Fitting a nanobody to a bacterial purine nucleoside phosphorylase

A site built largely from loops poses an awkward chemical problem. Exposed backbone groups, acids and bases lie among small nonpolar patches, and a binder must compensate for the water it displaces from each polar group. Here the site belongs to a bacterial purine nucleoside phosphorylase, and the binder is a nanobody, a single antibody domain with binding loops called CDR1, CDR2 and CDR3.

The target sequence is: MTSLIFPNWPQPTTVKTCSSTRLGGISLPPYDSLNLGKHVGDNPDVVDQNRQILAEVAELPQQPVWLEQVHGTRVVRLNGQPVENNKADAVYTNIPGQVCAVMTADCLPVLFCSSDGDEIAAAHAGWRGLCAGVLENTIRQFKAKPDQIQAWLGPAISAKEFEVGSEVMDAFVAQNSDLSKAFVHFGEKYLADIYLLAKLKLQSIGVKAIFGGTECTVNNKEKFFSYRRDGITGRMATLIWLI

The starting nanobody is: QVQLVESGGGLVQAGDSLRLSCAASGRTYSIATTAWFRQAPGKEREFVAAINRRGDITYYADSVRGRFTISKDNAKNTVNLRMNSLKSEDTAIYYCAAEGEDDEDGGFRPEFMAYWGQGTQVTVSS

Predicted structure:
Amino acid sequence: MTSLIFPNWPQPTTVKTCSSTRLGGISLPPYDSLNLGKHVGDNPDVVDQNRQILAEVAELPQQPVWLEQVHGTRVVRLNGQPVENNKADAVYTNIPGQVCAVMTADCLPVLFCSSDGDEIAAAHAGWRGLCAGVLENTIRQFKAKPDQIQAWLGPAISAKEFEVGSEVMDAFVAQNSDLSKAFVHFGEKYLADIYLLAKLKLQSIGVKAIFGGTECTVNNKEKFFSYRRDGITGRMATLIWLI
Amino acid sequence: QVQLVESGGGLVQAGDSLRLSCAASGRTYSIATTAWFRQAPGKEREFVAAINRRGDITYYADSVRGRFTISKDNAKNTVNLRMNSLKSEDTAIYYCAAEGEDDEDGGFRPEFMAYWGQGTQVTVSS
Repeated sequence: MTSLIFPNWPQPTTVKTCSSTRLGGISLPPYDSLNLGKHVGDNPDVVDQNRQILAEVAELPQQPVWLEQVHGTRVVRLNGQPVENNKADAVYTNIPGQVCAVMTADCLPVLFCSSDGDEIAAAHAGWRGLCAGVLENTIRQFKAKPDQIQAWLGPAISAKEFEVGSEVMDAFVAQNSDLSKAFVHFGEKYLADIYLLAKLKLQSIGVKAIFGGTECTVNNKEKFFSYRRDGITGRMATLIWLI
Repeated sequence: QVQLVESGGGLVQAGDSLRLSCAASGRTYSIATTAWFRQAPGKEREFVAAINRRGDITYYADSVRGRFTISKDNAKNTVNLRMNSLKSEDTAIYYCAAEGEDDEDGGFRPEFMAYWGQGTQVTVSS
């Protein structure tokens, strides 16, 4: 019924993770069925029920602070107090029971944990936020050094489907010409490899342990919502918390 | 550099039909999901209807479902809103808006729209 993805990475025993699919909720088409996003036109009461289903199936200690993602680089730190401003694209905590979550339907969700298993984060990396430094800002929140942090790249649009204009390639190449290797000509456009872009940017700041990046949200309609494929669709979530 | 221009607004009586058109020009390949919003006097801008790039998926606000039909003519780069059984509460400025193709995360909120038209007035008299 509800189907969750569990990262295949060396996960500390204090860390819990999952990524949701479109399966096992109660939303109707075009949001069928486990839509977690309230900003996409679905019935908000249905989304609340889906969020409760997720919490039960994933055994969440509590609901996450759901972010208002704006394709920026701001990171919210969860310290156990109410969050005054949830307009952000990443979330960090070192407190057990606080759930870090990001929502996607093609954008890259990235989970981070320290090797000691005492610091965690989740980041939403669309190409704008990725280019502008959302992953770097998220790593900056850690006390652990980058070589003591591991990353898991969750389900996103793959290079086979991610058509972009030259302005996207130009933005990345202006920062580092080596990033051109993540782009392939495709007629008058390019195919962008957001997994490779994220890997290269994380490696450049010293994160060595990088896992995942094997799914395509566009190519697997039965499992994933995809904005590029459908335009009007739901959102999955990718979650991490400490116990 | 995408321009959206609405047309077809006007004054009609309750129960009448009206057809709005949204013509796109410029880099039209940059347009992904196209939506109609409306704003009545003293109210916030609200979602009305949306259609995806291919034209095969549509969505409607509850207040208009069954009365309004959104459609797309890709050859003419136009998106149309046929409004049937109009009511006085449908009186508003109607805006065409669109999300850009490069964005991976969208939604039916005004802040997610990359392009906006100037709006066209629809007035429904009782």

All structures and outcomes here are computed, so every verdict on binding is a prediction from a modelled interface and not a measurement. Residues are numbered sequentially along each chain, without an antibody numbering scheme. Each change is made to the best design so far, called the working design.

Glu101Asn, in CDR3, is predicted to be a wash. The binder's glutamate forms a salt bridge with target Lys189 and uses its backbone to hydrogen-bond to target Arg228. Asparagine keeps the backbone bond but gives up the charge pair, and binder Asp102 loses contact with target Val168. The salt bridge seems to contribute little here. Glu101 stays.

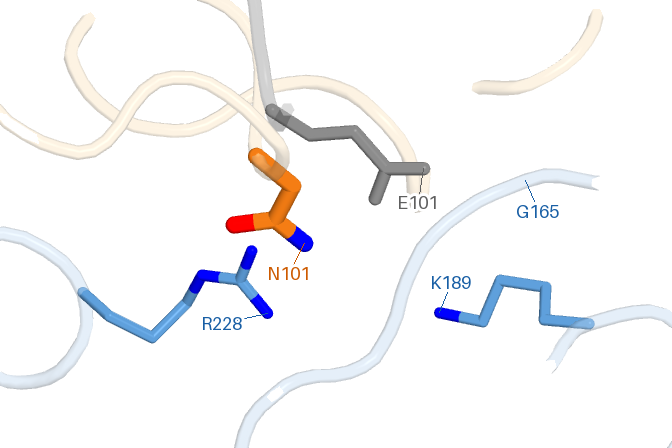
Glu101Asn is shown with the old side chain in gray, the new one in orange, and target Gly165, Lys189 and Arg228 in blue. These views use one predicted model apiece and draw its polar contacts as dashes; the text follows the consensus of the predictions, so the two can differ.

By the model's reckoning, the Tyr29Arg variant binds about as well as the working design. This CDR1 tyrosine only grazes target Lys189, and arginine finds no lasting partner. With so little contact either way, the position appears peripheral, and the change is dropped.

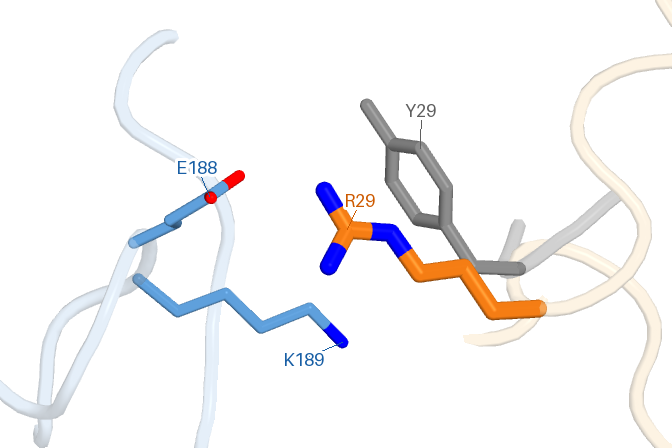
Tyr29Arg is shown with target Glu188 and Lys189.

The expectation is that Thr33Ile leaves binding essentially unchanged. In CDR1, threonine hydrogen-bonds to the backbone of target Gly231. Isoleucine lacks the hydroxyl and instead rests against target Tyr227, Gly231 and Ile232, while binder Ala32 also settles against Tyr227. The added packing may simply offset the lost bond. Thr33 is retained.

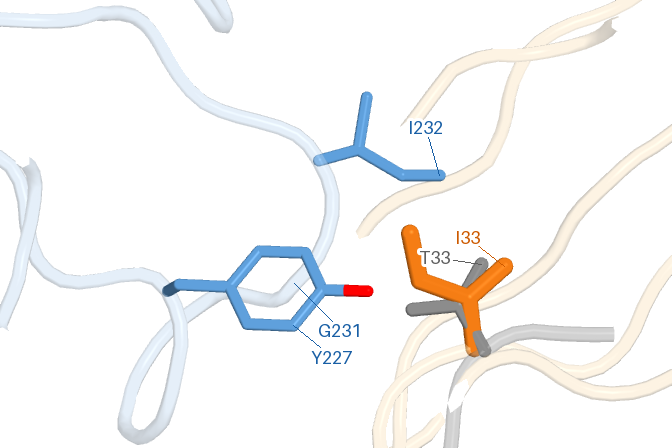
Thr33Ile is shown with target Tyr227, Gly231 and Ile232.

Ala32Lys, next door in CDR1, is a predicted setback. Alanine makes only glancing contact with target Tyr227, and the lysine variant cannot be placed on the target with confidence. A long, positively charged side chain may be hard to accommodate here, but there are no reliable contacts to confirm that. The working design keeps alanine.

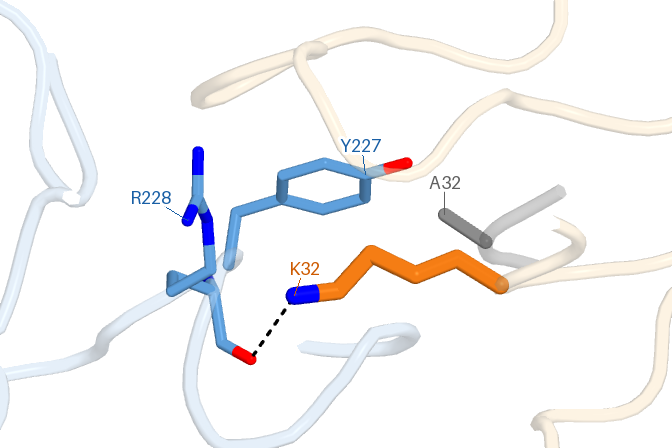
Ala32Lys is shown with target Tyr227 and Arg228.

As modelled, the Phe108Val variant is about as good a binder as the working design. This CDR3 phenylalanine lies against target Val40, Gly41 and Ile232, and its backbone hydrogen-bonds to that of target His39. The much smaller valine only brushes His39, Val40 and Gly41. The contacts do not explain why such a loss costs so little. The change is set aside.

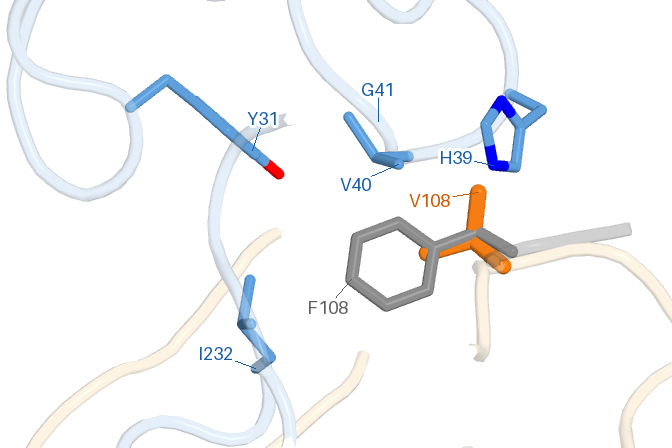
Phe108Val is shown with target His39, Val40, Gly41 and Ile232.

The prediction is that Asp105Glu strengthens binding. The CDR3 aspartate touches target His71 and Cys107 and forms a salt bridge with target Arg235. Glutamate, longer by a methylene, instead lies along target Thr104, Ala105 and Cys107 and hydrogen-bonds to the backbone of Ala105, Asp106 and Cys107. Consecutive backbone NH groups can cradle a carboxylate, and the extra reach probably lets it enter such a nest. That appears to outweigh losing both the salt bridge and the bond from binder Gly106 to Arg235. Glu105 joins the working design.

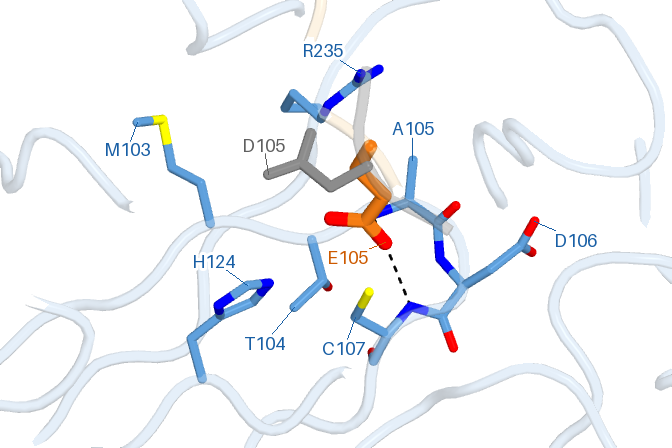
Asp105Glu is shown with target Thr104, Ala105, Asp106, Cys107, His124 and Arg235.

Phe108Leu is a predicted improvement. Leucine preserves the backbone bond to target His39 and the packing against Val40 and Gly41, though it no longer reaches Ile232. Elsewhere, binder Glu105 gains a hydrogen bond to target His124 and binder Gly106 regains its bond to target Arg235, while binder Arg109 loses a salt bridge with target Glu68. A smaller, more flexible nonpolar side chain may let CDR3 seat itself better. Leu108 is carried forward alongside Glu105.

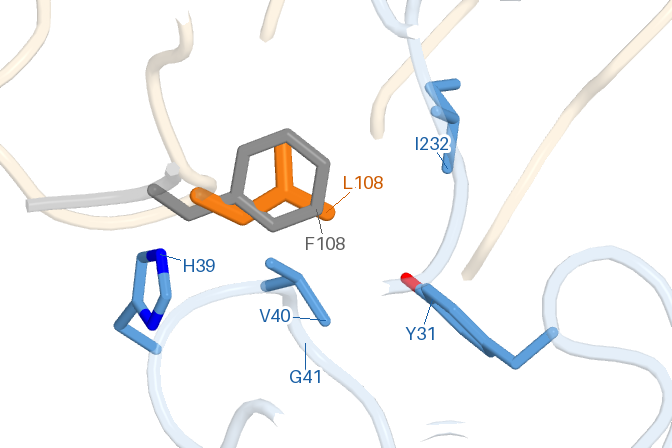
Phe108Leu is shown with target His39, Val40, Gly41 and Ile232.

By the model's reckoning, the Leu108Ile variant is a far weaker binder than the working design. Isoleucine still touches target Val40, but the backbone bond to His39 and the contact with Gly41 disappear, as does the bond from binder Glu105 to target His124. The two side chains are isomers, so shape is the likely cause: isoleucine branches at the beta carbon, where it can restrict the backbone. Valine branches there too and also lacks the His39 bond, although it ties with phenylalanine in the earlier Asp105 background. The price of branching may therefore depend on the residue replaced and on the surrounding loop. Leu108 stays.

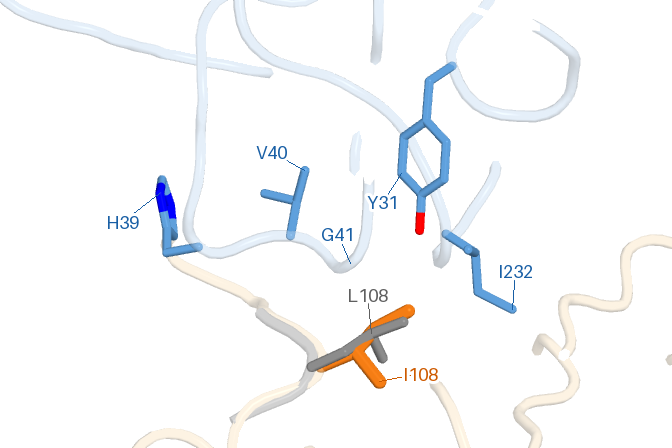
Leu108Ile is shown with target His39, Val40 and Gly41.

Asp102Glu is expected to leave binding much as it is. This CDR3 residue hydrogen-bonds through its backbone to target Trp127 and sits near the like-charged target Glu167. Glutamate adds hydrogen bonds with target Arg128 and Gly165, and binder Arg54 gains a salt bridge with target Asp230. The unfavorable pairing of acids persists, however, and the extra bonds bring no evident gain. Asp102 remains.

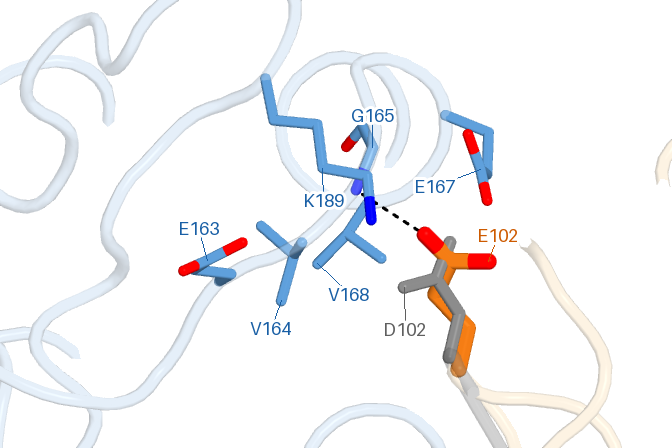
Asp102Glu is shown with target Gly165, Glu167 and Val168.

Ala32Leu is likely a wash, according to the model. Where alanine grazes target Tyr227, leucine makes no consistent contact at all. Binder Asp102 picks up target Val168 while binder Thr33 lets go of target Ile232, shifts that may cancel. Since leucine is tolerated, bulk alone seems an unlikely explanation for the lysine result. The change is not kept.

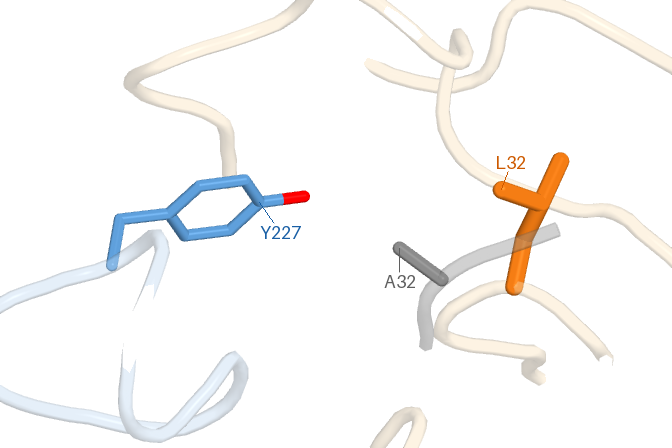
Ala32Leu is shown with target Tyr227.

The Tyr59Thr variant is computed to be a stronger binder than the working design. In CDR2, tyrosine lies against target Pro30, Tyr31 and Gly41 and hydrogen-bonds to the Gly41 backbone. Threonine instead bonds to Tyr31 and touches target Ile232. CDR3 responds as well: Glu105 meets target Tyr227, and Arg109 forms a salt bridge with target Glu68 and a hydrogen bond to the backbone of target Gln69, although Gly106 loses its bond to target Arg235. A compact side chain with both a hydroxyl and a methyl may suit this mixed surface, and part of the benefit could come from the distant adjustments. Thr59 enters the working design.

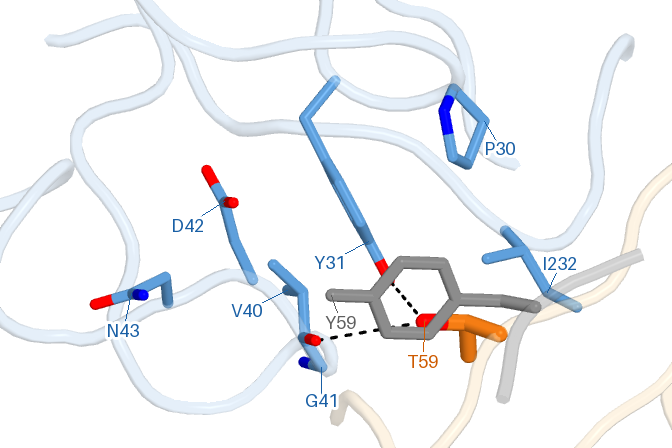
Tyr59Thr is shown with target Pro30, Tyr31, Gly41 and Ile232.

The prediction for Glu101Asp is that binding stays about the same. The shorter acid still forms the salt bridge with target Lys189. Binder Glu104 and Glu105 gain hydrogen bonds to target His71, while binder Arg109 loses its bond to target Gln69 and binder Phe112 leaves target Val70. Together with the asparagine result, this suggests that neither length nor charge is critical at binder position 101. Glutamate is kept.

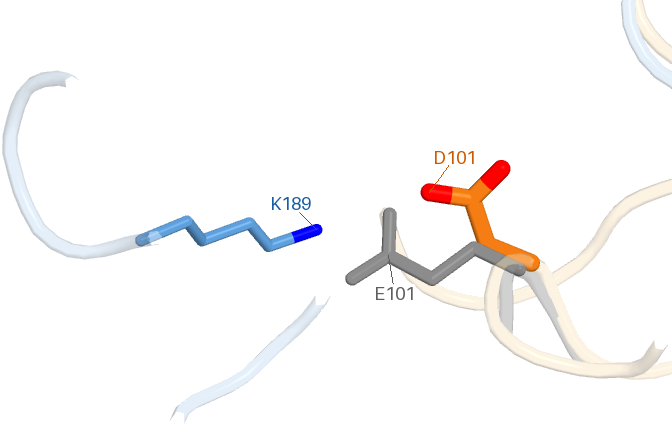
Glu101Asp is shown with target Lys189.

Ala32Ile is modelled as a wash. Isoleucine turns alanine's faint contact into packing against target Tyr227 and Arg228. However, binder Glu101 now lies near the like-charged target Glu163, and binder Glu105 loses its bond to target His124. A local gain may thus be paid for elsewhere in the interface. Ala32 stays.

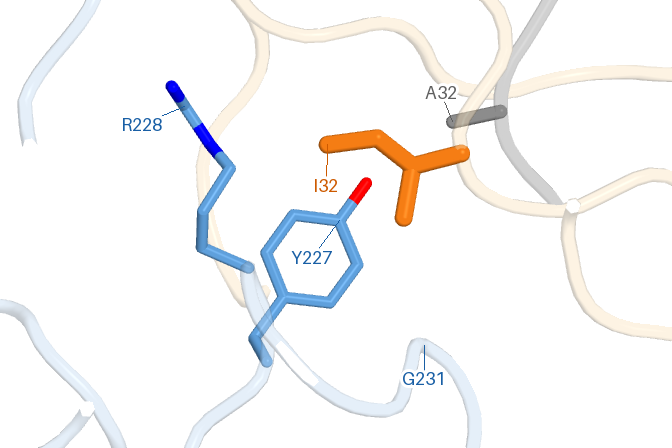
Ala32Ile is shown with target Tyr227, Arg228 and Gly231.

By the model's reckoning, the Asp102Asn variant binds about as well as the working design. The neutral amide keeps the bonds that aspartate now makes to target Trp127 and Gly165, replaces the repulsion from Glu167 with a hydrogen bond, and touches Val168. Yet binder Glu101 now sits close to that same target glutamate, so the repulsion may merely have moved. The change is not adopted.

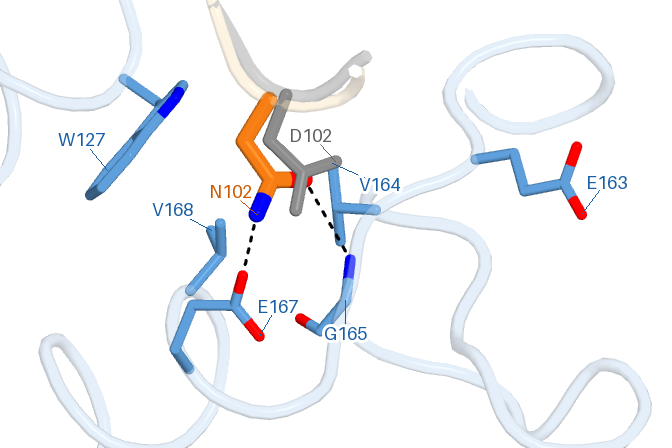
Asp102Asn is shown with target Trp127, Gly165, Glu167 and Val168.

The best design overall is Tyr59Thr/Asp105Glu/Phe108Leu. It is predicted to bind far better than the starting nanobody, and its interface is modelled with confidence.

Its sequence is: QVQLVESGGGLVQAGDSLRLSCAASGRTYSIATTAWFRQAPGKEREFVAAINRRGDITTYADSVRGRFTISKDNAKNTVNLRMNSLKSEDTAIYYCAAEGEDDEEGGLRPEFMAYWGQGTQVTVSS

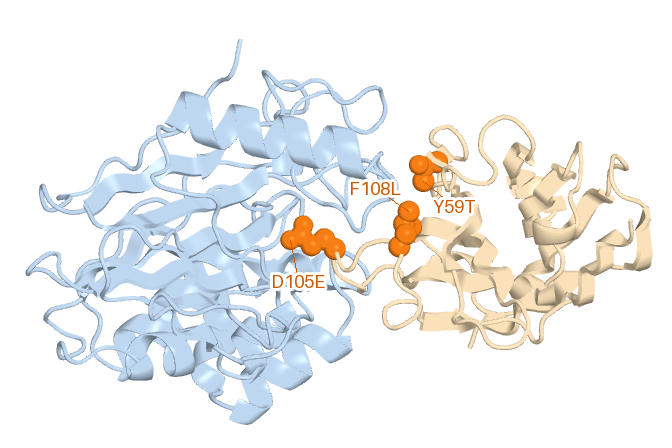
The whole final complex is shown with the target in pale blue, the binder in pale orange, and the side chains changed by Tyr59Thr/Asp105Glu/Phe108Leu as orange spheres.

Against this target, the predictions favor an interface carried mainly by CDR3, with support from CDR2. They favor glutamate at binder position 105, long enough to reach the target backbone from Ala105 to Cys107. At binder position 108 they favor leucine, which covers target Val40 while preserving the backbone bond to His39, and at position 59 a compact threonine that meets target Tyr31 and Ile232. Binder Asp103 and Glu104 also pair with target Arg128, binder Glu99 bonds to target Tyr227, and binder Ile57 rests on target Pro30 and Ile232, though no change tests their importance.

Binder positions 29, 33, 101 and 102 tolerate the substitutions tried without predicted benefit, even when contacts are added. The predictions argue against lysine at position 32 and, strongly, against isoleucine in place of Leu108. What they favor throughout is a side chain whose length and shape suit its own patch while letting the rest of the interface stay seated.